The target was an Lrp/AsnC family transcriptional regulator from Myxococcia: MTGAYVLINCSAGKTAEVVRALRRQGLREVRAVAGIYDIVAYVEARTPSQIGDLVVRKIQSLDGIERTMTMVSVRL

The starting binder was a nanobody, numbered sequentially along its chain: QVQLVESGGGLVQAGGSLRLSCAASGFDVFYQNMGWYRQAPGKEREFVAAIADLSGSTYYADSVKGRFTISRDNAKNTVYLQMNSLKPEDTAVYYCAVAFVYDTDPRTEYDYWGQGTQVTVSS

The two are predicted to dock like this:
């Protein structure tokens, strides 16, 4: 099982709509933030390659998202 | 928060039909792998059917292929199991389940389970 943090930038005025859409998808850890990004989400997938598939299929497909950055978590 | 509420179970004669419903709340069923499992007395819980996130591709255990159909209604946020040509060996508690850990194989481990609904098939 692989976890990742996804940092999201939204089109102007779209942050609340995107947060709601992510939560409707079942993403349980979604936060609007202040800074150079608008949203931080935490996601989990069975494998590291499936994190990328999840981001493309379920996150980047949402209206109002301009870009994403994925940080795969590692166990130390 | 997240809830799965199964209904539609009951007593039916062999050869009969039942439709199970799983009403979901706290997430949209369209975005998650959803499944039906069953557990007969003295047996381990076993896979019955699954419907994949987004695409809606369906998967079945060999023992139920051709007799059972999984479907979903996104507007009602509900997953169904249509059970036809029921046999006494189909007698079990049927559980709806959802997977929040992303997996491209919808027959993987599930994270959250409903309370179950009893199906009893008499000869």
């Amino acid at each position: 099982m692989t976890g990742a943090y996804v940092l999201i930038n939204c089109s102007a005025g779209k942050t609340a709509e995107v947060v709601r859409a992510l939560r409707r998808q079942g993403l349980r850890e979604v936060r609007a933030v202040a800074g150079i990004y608008d949203i931080v989400a935490y996601v989990e997938a069975r494998t590291p390659s499936q994190i990328g598939d999840l981001v493309v299929r379920k996150i980047q497909s949402l209206d109002g998202i301009e870009r994403t950055m994925t940080m795969v978590s590692v166990r130390l | 928060q997240v809830q799965l509420v199964e209904s539609g179970g009951g007593l039916v004669q062999a050869g009969g039909s039942l439709r199970l419903s799983c009403a979901a709340s706290g997430f949209d069923v369209f975005y998650q792998n959803m499944g039906w499992y069953r557990q007969a007395p003295g047996k381990e819980r076993e896979f019955v059917a699954a419907i994949a996130d987004l695409s809606g591709s369906t998967y079945y255990a060999d023992s139920v292929k051709g007799r059972f159909t999984i479907s979903r209604d996104n507007a009602k946020n509900t997953v169904y199991l249509q059970m036809n040509s029921l046999k006494p060996e189909d007698t079990a508690v049927y559980y709806c389940a959802v997977a929040f850990v992303y997996d491209t194989d919808p027959r993987t481990e599930y994270d959250y389970w409903g309370q179950g609904t009893q199906v009893t098939v008499s000869s």

All structures and binding outcomes below came from computational prediction rather than measurement.

## Candidate 1: Y31W

The binder's Tyr31, in CDR1, lay against target Gln25 and made a backbone hydrogen bond to Lys58. Y31W, compared with the starting design, was predicted to enhance affinity greatly. Trp31 kept both contacts and added packing against target Lys58 and Leu62, probably because the larger indole covered more of this helical surface. The change entered the parent sequence, the best design so far.

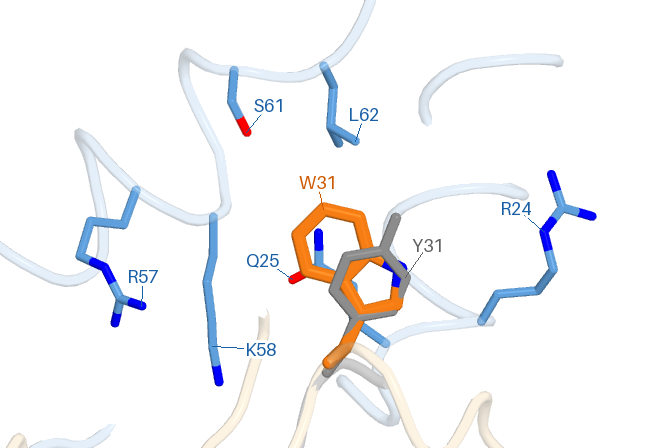
Y31W near target Gln25, Lys58 and Leu62, with the old side chain gray, the new one orange and target residues blue. In every panel, a dashed line is a polar contact in that particular model; the description keeps to bonds found in a majority of the models.

## Candidate 2: Y102D+T108A+Y112F

In CDR3, the binder's Tyr102 paired its backbone with target Glu44 and Arg46, contacted Ala45, Gln50, Asp53, Leu54 and Lys58, and hydrogen-bonded to Asp53 and Arg57. The binder's Thr108 hydrogen-bonded to target Arg46, while its Tyr112 had no steady contact. After Y102D+T108A+Y112F, the binder was expected to bind far more loosely. It could not be placed reliably on the target. Losing the well-connected ring was a plausible cause, though not an isolated one.

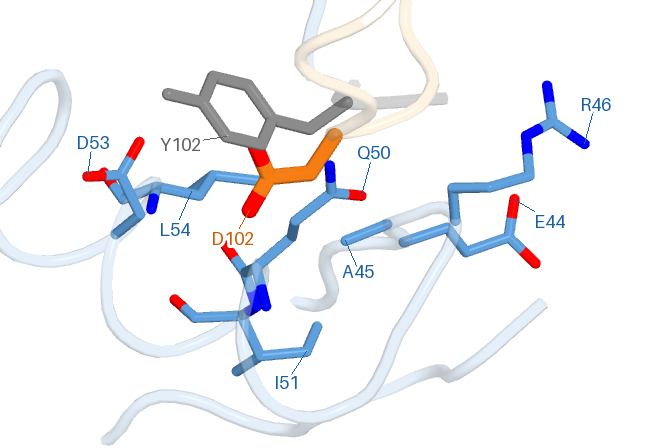
Y102D laid onto the earlier pose, near target Glu44, Arg46, Gln50 and Asp53.

## Candidate 3: Q32L

The binder's Gln32, in CDR1, hydrogen-bonded to target Lys58 and the backbone of Gln25. The model output for Q32L indicated improved binding. Leu32 traded those bonds for packing against Gln25, suggesting that nonpolar contact served better here than polar bonds competing with water. The change was carried forward.

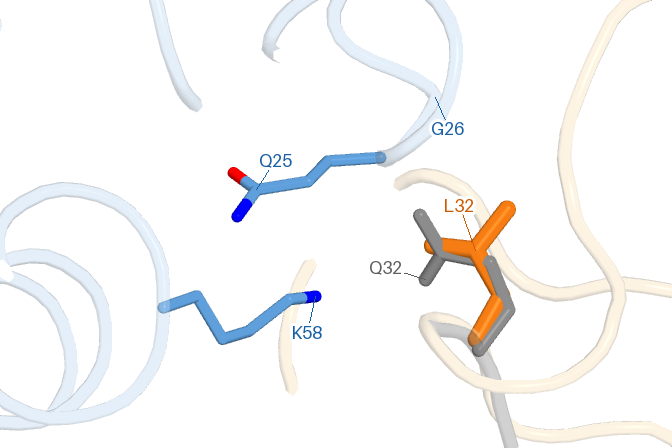
Q32L beside target Gln25, Gly26 and Lys58.

## Candidate 4: W31Y

W31Y restored tyrosine where the binder's Trp31 touched target Gln25, Lys58 and Leu62. The binder with W31Y was predicted to underperform the parent sequence. Tyr31 retained the other contacts but missed Leu62, again suggesting that ring size mattered. Trp31 stayed.

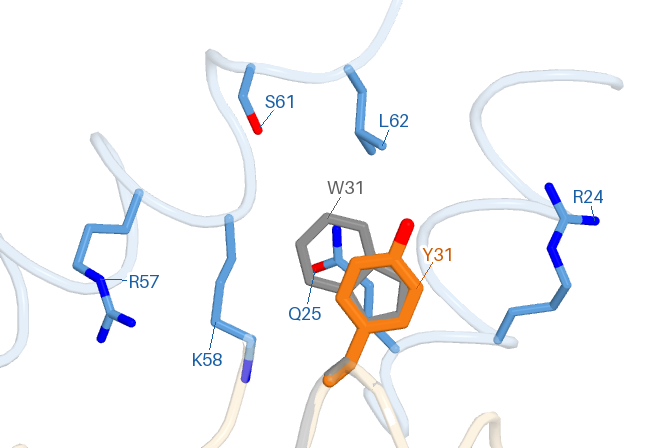
W31Y near target Gln25, Lys58 and Leu62.

## Candidate 5: A99N+T104V+T108G

In the binder's CDR3, Ala99 had no steady contact, Thr104 touched and hydrogen-bonded to target Gln50, and Thr108 grazed target Arg46. The A99N+T104V+T108G variant showed better predicted binding. Val104 lay against Gln50 and bonded to it through the backbone, Asn99 brushed Arg46, and Gly108 made no lasting contact. The binder's Asp103 lost its hydrogen bond to Gln50. These contacts did not clearly explain the gain, and all three changes joined the parent sequence together.

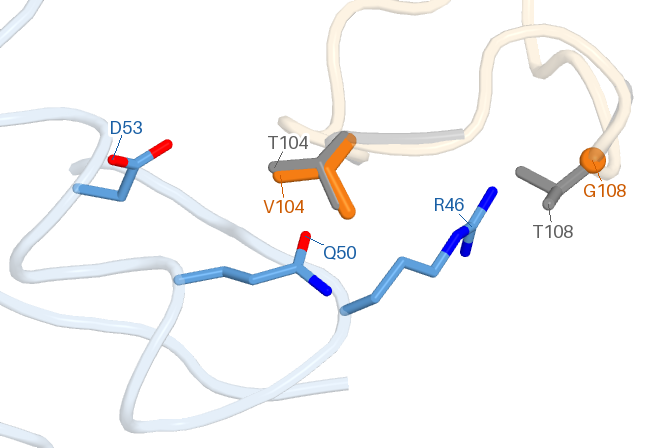
T104V and T108G near target Arg46, Gln50 and Asp53.

## Candidate 6: F27R+N99M+Y102L

The binder's Phe27, in CDR1, grazed target Arg23, Arg24 and Gly26, its Asn99 brushed Arg46, and its Tyr102 held the network around Gln50 and Arg57. F27R+N99M+Y102L, compared with the parent sequence, was predicted to reduce affinity sharply. No dependable binding arrangement emerged. Leucine lacked tyrosine's ring and hydroxyl, and Arg27 may have been repelled by the target's arginines, but the effects could not be separated.

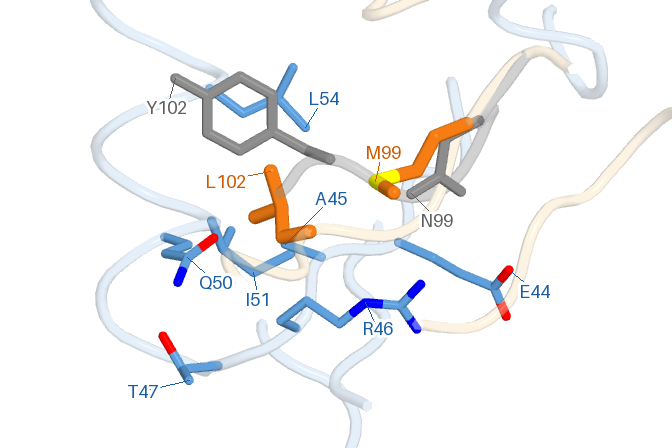
Y102L and N99M laid onto the earlier pose, near target Glu44, Arg46 and Gln50.

## Candidate 7: D28E+L32F+N99D

The binder's Asp28, in CDR1, held target Arg24 through packing, a salt bridge and a backbone hydrogen bond. Its Leu32 lightly touched target Gln25, Gly26 and Lys58, and its Asn99 grazed Arg46. After D28E+L32F+N99D, the binder was predicted to bind more loosely.

Phe32 rested on Gln25 and Gly26, and Asp99 formed a salt bridge with Arg46. However, Glu28 lost the Arg24 salt bridge and moved its backbone bond to Gln25, while the binder's Phe100 left Gly26. The new contacts apparently failed to offset these losses, and none of the changes was kept.

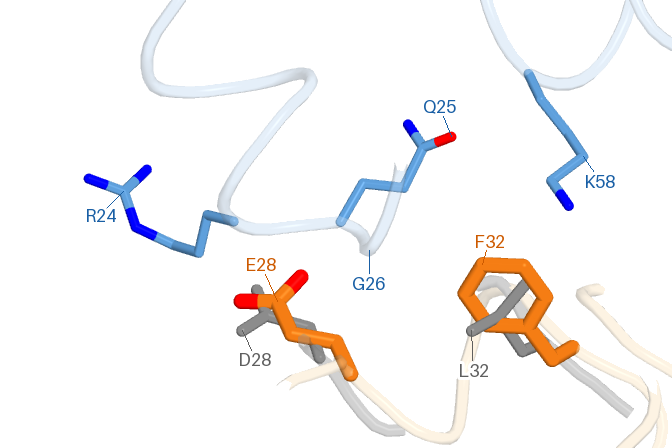
D28E and L32F near target Arg24, Gln25, Gly26 and Lys58.

## Candidate 8: W31F+D103S+V104T

The binder's Trp31 lay against target Gln25 and Lys58, its Asp103 formed a salt bridge with Arg46, and its Val104 contacted Gln50. For W31F+D103S+V104T, the model predicted impaired binding. Phe31 lost the Lys58 packing, Ser103 only skimmed Arg46 and Gln50, and Thr104 hydrogen-bonded to Gln50. New salt bridges from binder Asp53 to target Lys58 and binder Glu109 to target Arg46 did not compensate. The smaller ring may have contributed.

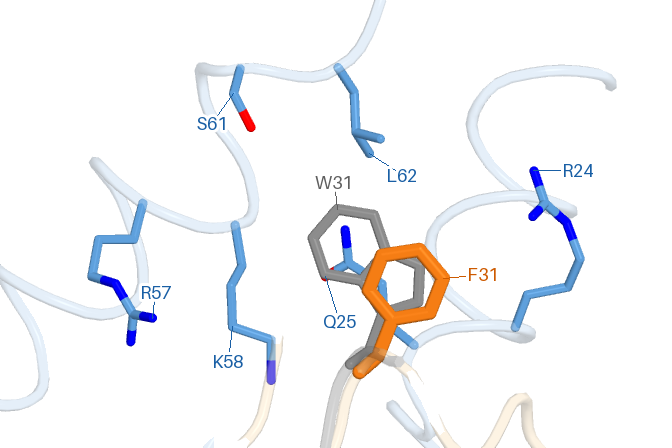
W31F near target Gln25, Lys58 and Leu62.

## Candidate 9: F100A

The binder's Phe100, in CDR3, covered target loop residues Gly26 and Arg28. The binder with F100A was predicted to fall far short of the parent sequence. Ala100 made no steady contact, presumably because a methyl group could not replace a flat ring against the exposed glycine backbone and the arginine. Phe100 was retained.

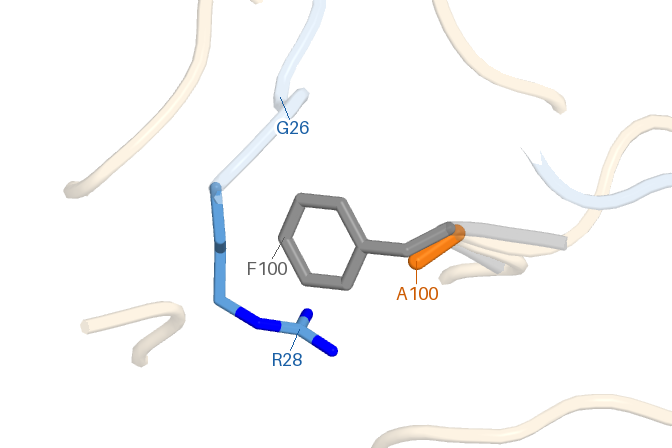
F100A beside target Gly26 and Arg28.

## Candidate 10: W31Y+D103S+V104T

These changes again altered the binder residues facing target Gln25 and Lys58 (Trp31), Arg46 (Asp103) and Gln50 (Val104). The W31Y+D103S+V104T variant showed poorer predicted binding. Its contacts resembled those of candidate 8, although the binder's Leu54 also left target Lys58. Since W31Y alone had been unfavorable, it probably explained at least part of the decline.

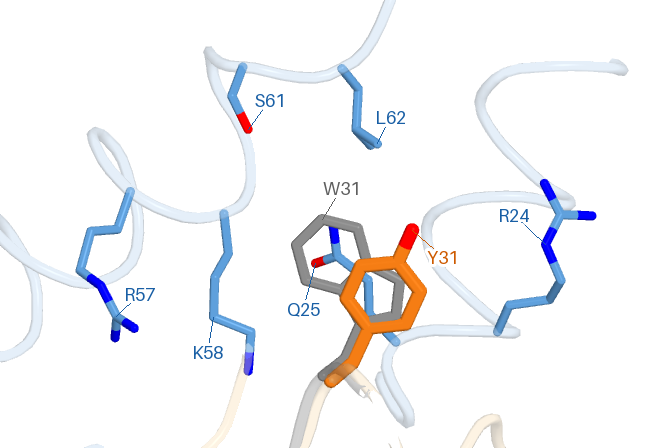
W31Y near target Gln25, Arg57 and Lys58.

## Candidate 11: W31N

W31N put a small amide where the binder's indole met target Gln25 and Lys58. Relative to the parent sequence, it was predicted to reduce affinity greatly. The model found no trustworthy placement for this binder. Together with the aromatic variants, this suggested that position 31 needed a broad ring surface.

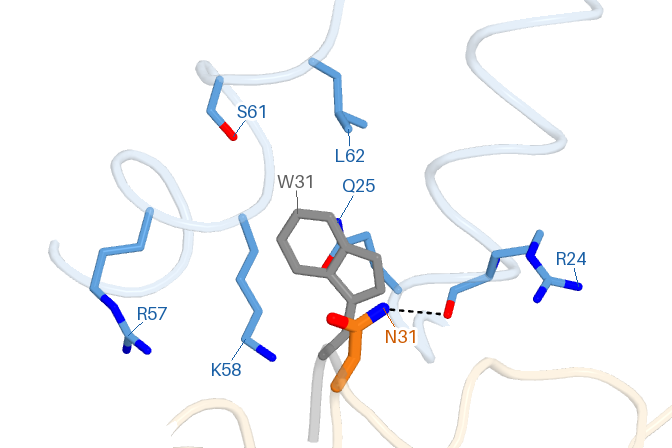
W31N near target Gln25, Lys58 and Leu62.

## Candidate 12: Y102F

Y102F removed only the hydroxyl from the binder's Tyr102, which hydrogen-bonded to target Asp53 and Arg57. After this change, the binder was expected to bind more loosely. Phe102 preserved the backbone pairing and ring contacts but lost both hydroxyl bonds. In CDR2, binder Asp53 also lost its salt bridge to target Arg57, and binder Leu54 left Lys58. The hydroxyl therefore seemed to organize a polar network, and tyrosine stayed.

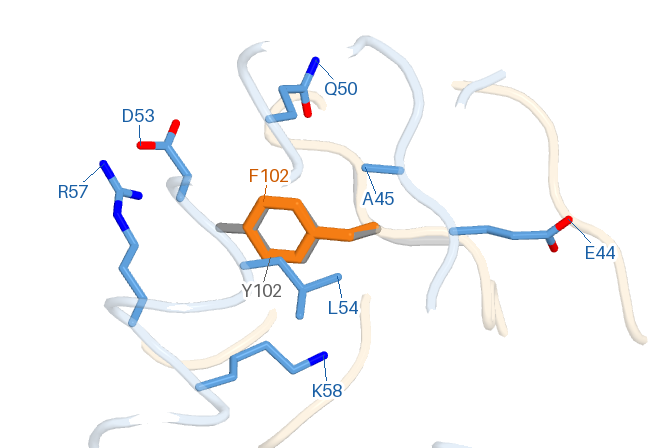
Y102F near target Gln50, Asp53, Arg57 and Lys58.

## Candidate 13: D103S

The binder's Asp103 lay against target Arg46 and formed a salt bridge with it. The model output for D103S indicated essentially unaltered binding. Ser103 only skimmed Arg46 and Gln50, so the salt bridge appeared dispensable. This also pointed to positions 31 and 104 as the likelier causes in candidates 8 and 10. The parent sequence kept Asp103.

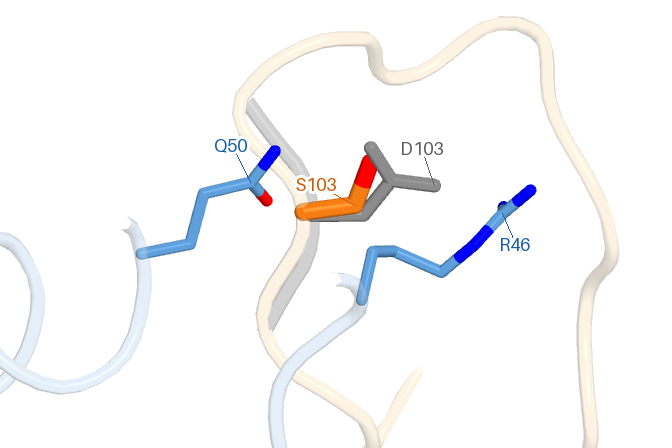
D103S beside target Arg46 and Gln50.

## Candidate 14: D28A

D28A removed the binder carboxylate that paired with target Arg24 alongside a backbone hydrogen bond. The binder with D28A was predicted to underperform the parent sequence by a wide margin. Its position on the target became uncertain. Unlike Asp103, this aspartate seemed essential, perhaps because it anchored CDR1 to the helix.

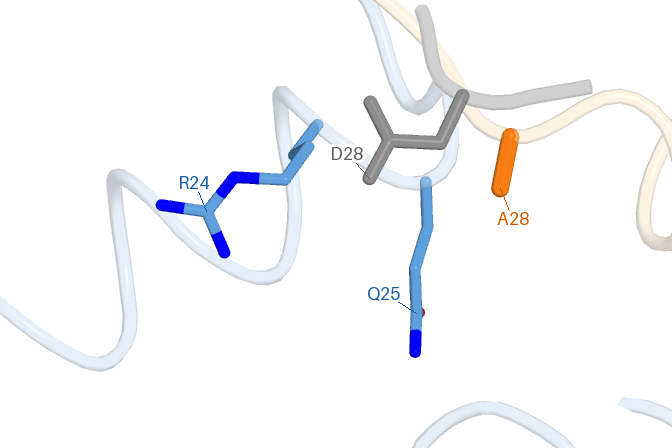
D28A beside target Arg24 and Gln25.

## Candidate 15: D103G

D103G removed the whole binder side chain that bridged to target Arg46. The variant showed much poorer predicted binding. Gly103 made only glancing contact with Arg46 and Gln50. Binder Val101 lost target Glu44, and binder Tyr102 and Asp53 both lost their bonds to target Arg57. Because serine had been tolerated, lost charge was an unlikely explanation; glycine's flexibility more probably unsettled the loop.

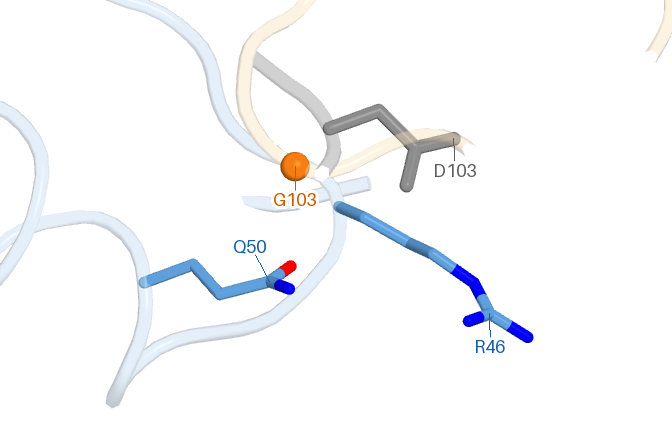
D103G beside target Arg46 and Gln50.

## Candidate 16: L54Y+N99D+E109D

The binder's Leu54 rested on target Lys58, while its Asn99 and Glu109 grazed target Arg46. L54Y+N99D+E109D, compared with the parent sequence, was predicted to reduce affinity markedly. Asp99 gained a salt bridge and Asp109 a backbone hydrogen bond to Arg46, but Tyr54 left Lys58 and only brushed Arg57. The bulkier ring may have fitted poorly, although no change was tested alone.

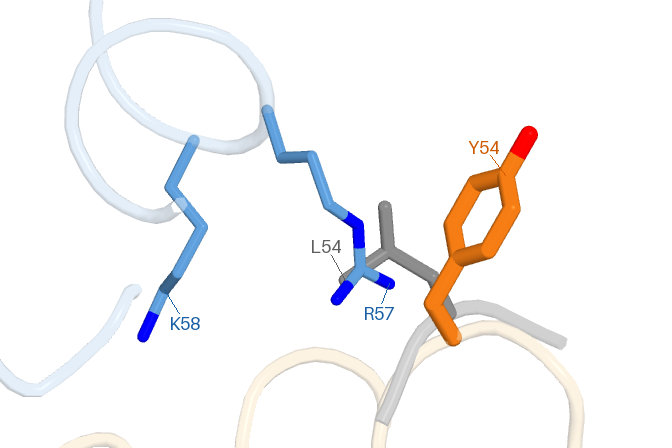
L54Y near target Arg57 and Lys58.

## What the predictions favored

The best design overall was candidate 5, carrying Y31W+Q32L+A99N+T104V+T108G, with a confidently modelled interface and far better predicted binding than the start.

Its sequence was: QVQLVESGGGLVQAGGSLRLSCAASGFDVFWLNMGWYRQAPGKEREFVAAIADLSGSTYYADSVKGRFTISRDNAKNTVYLQMNSLKPEDTAVYYCAVNFVYDVDPRGEYDYWGQGTQVTVSS

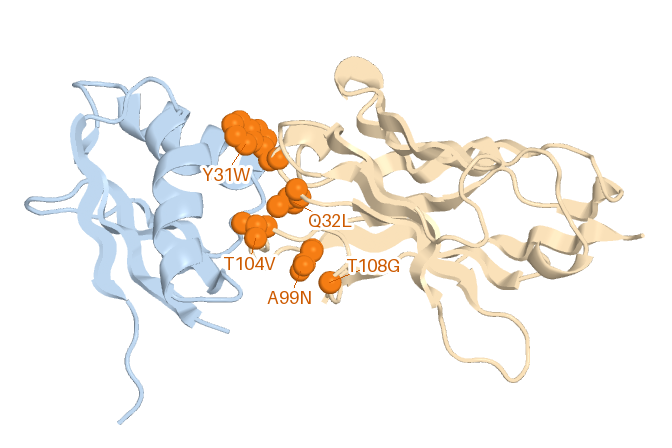
The final complex, with the target pale blue, the binder pale orange and side chains differing from the start as orange spheres.

The predictions favored three aromatic side chains on the binder: tryptophan at 31 against target Gln25 and Lys58, phenylalanine at 100 over Gly26 and Arg28, and tyrosine at 102, with its hydroxyl reaching target Asp53 and Arg57. They also favored aspartate at 28 for target Arg24 and leucine at 32 near Gln25. Position 103 accepted aspartate or serine. Asn99, Val104 and Gly108 were supported only as a group.

The changes to avoid were smaller side chains at binder positions 28, 31, 100 and 102, and glycine at 103. Extra salt bridges to target Arg46 never rescued a candidate that had lost contacts elsewhere.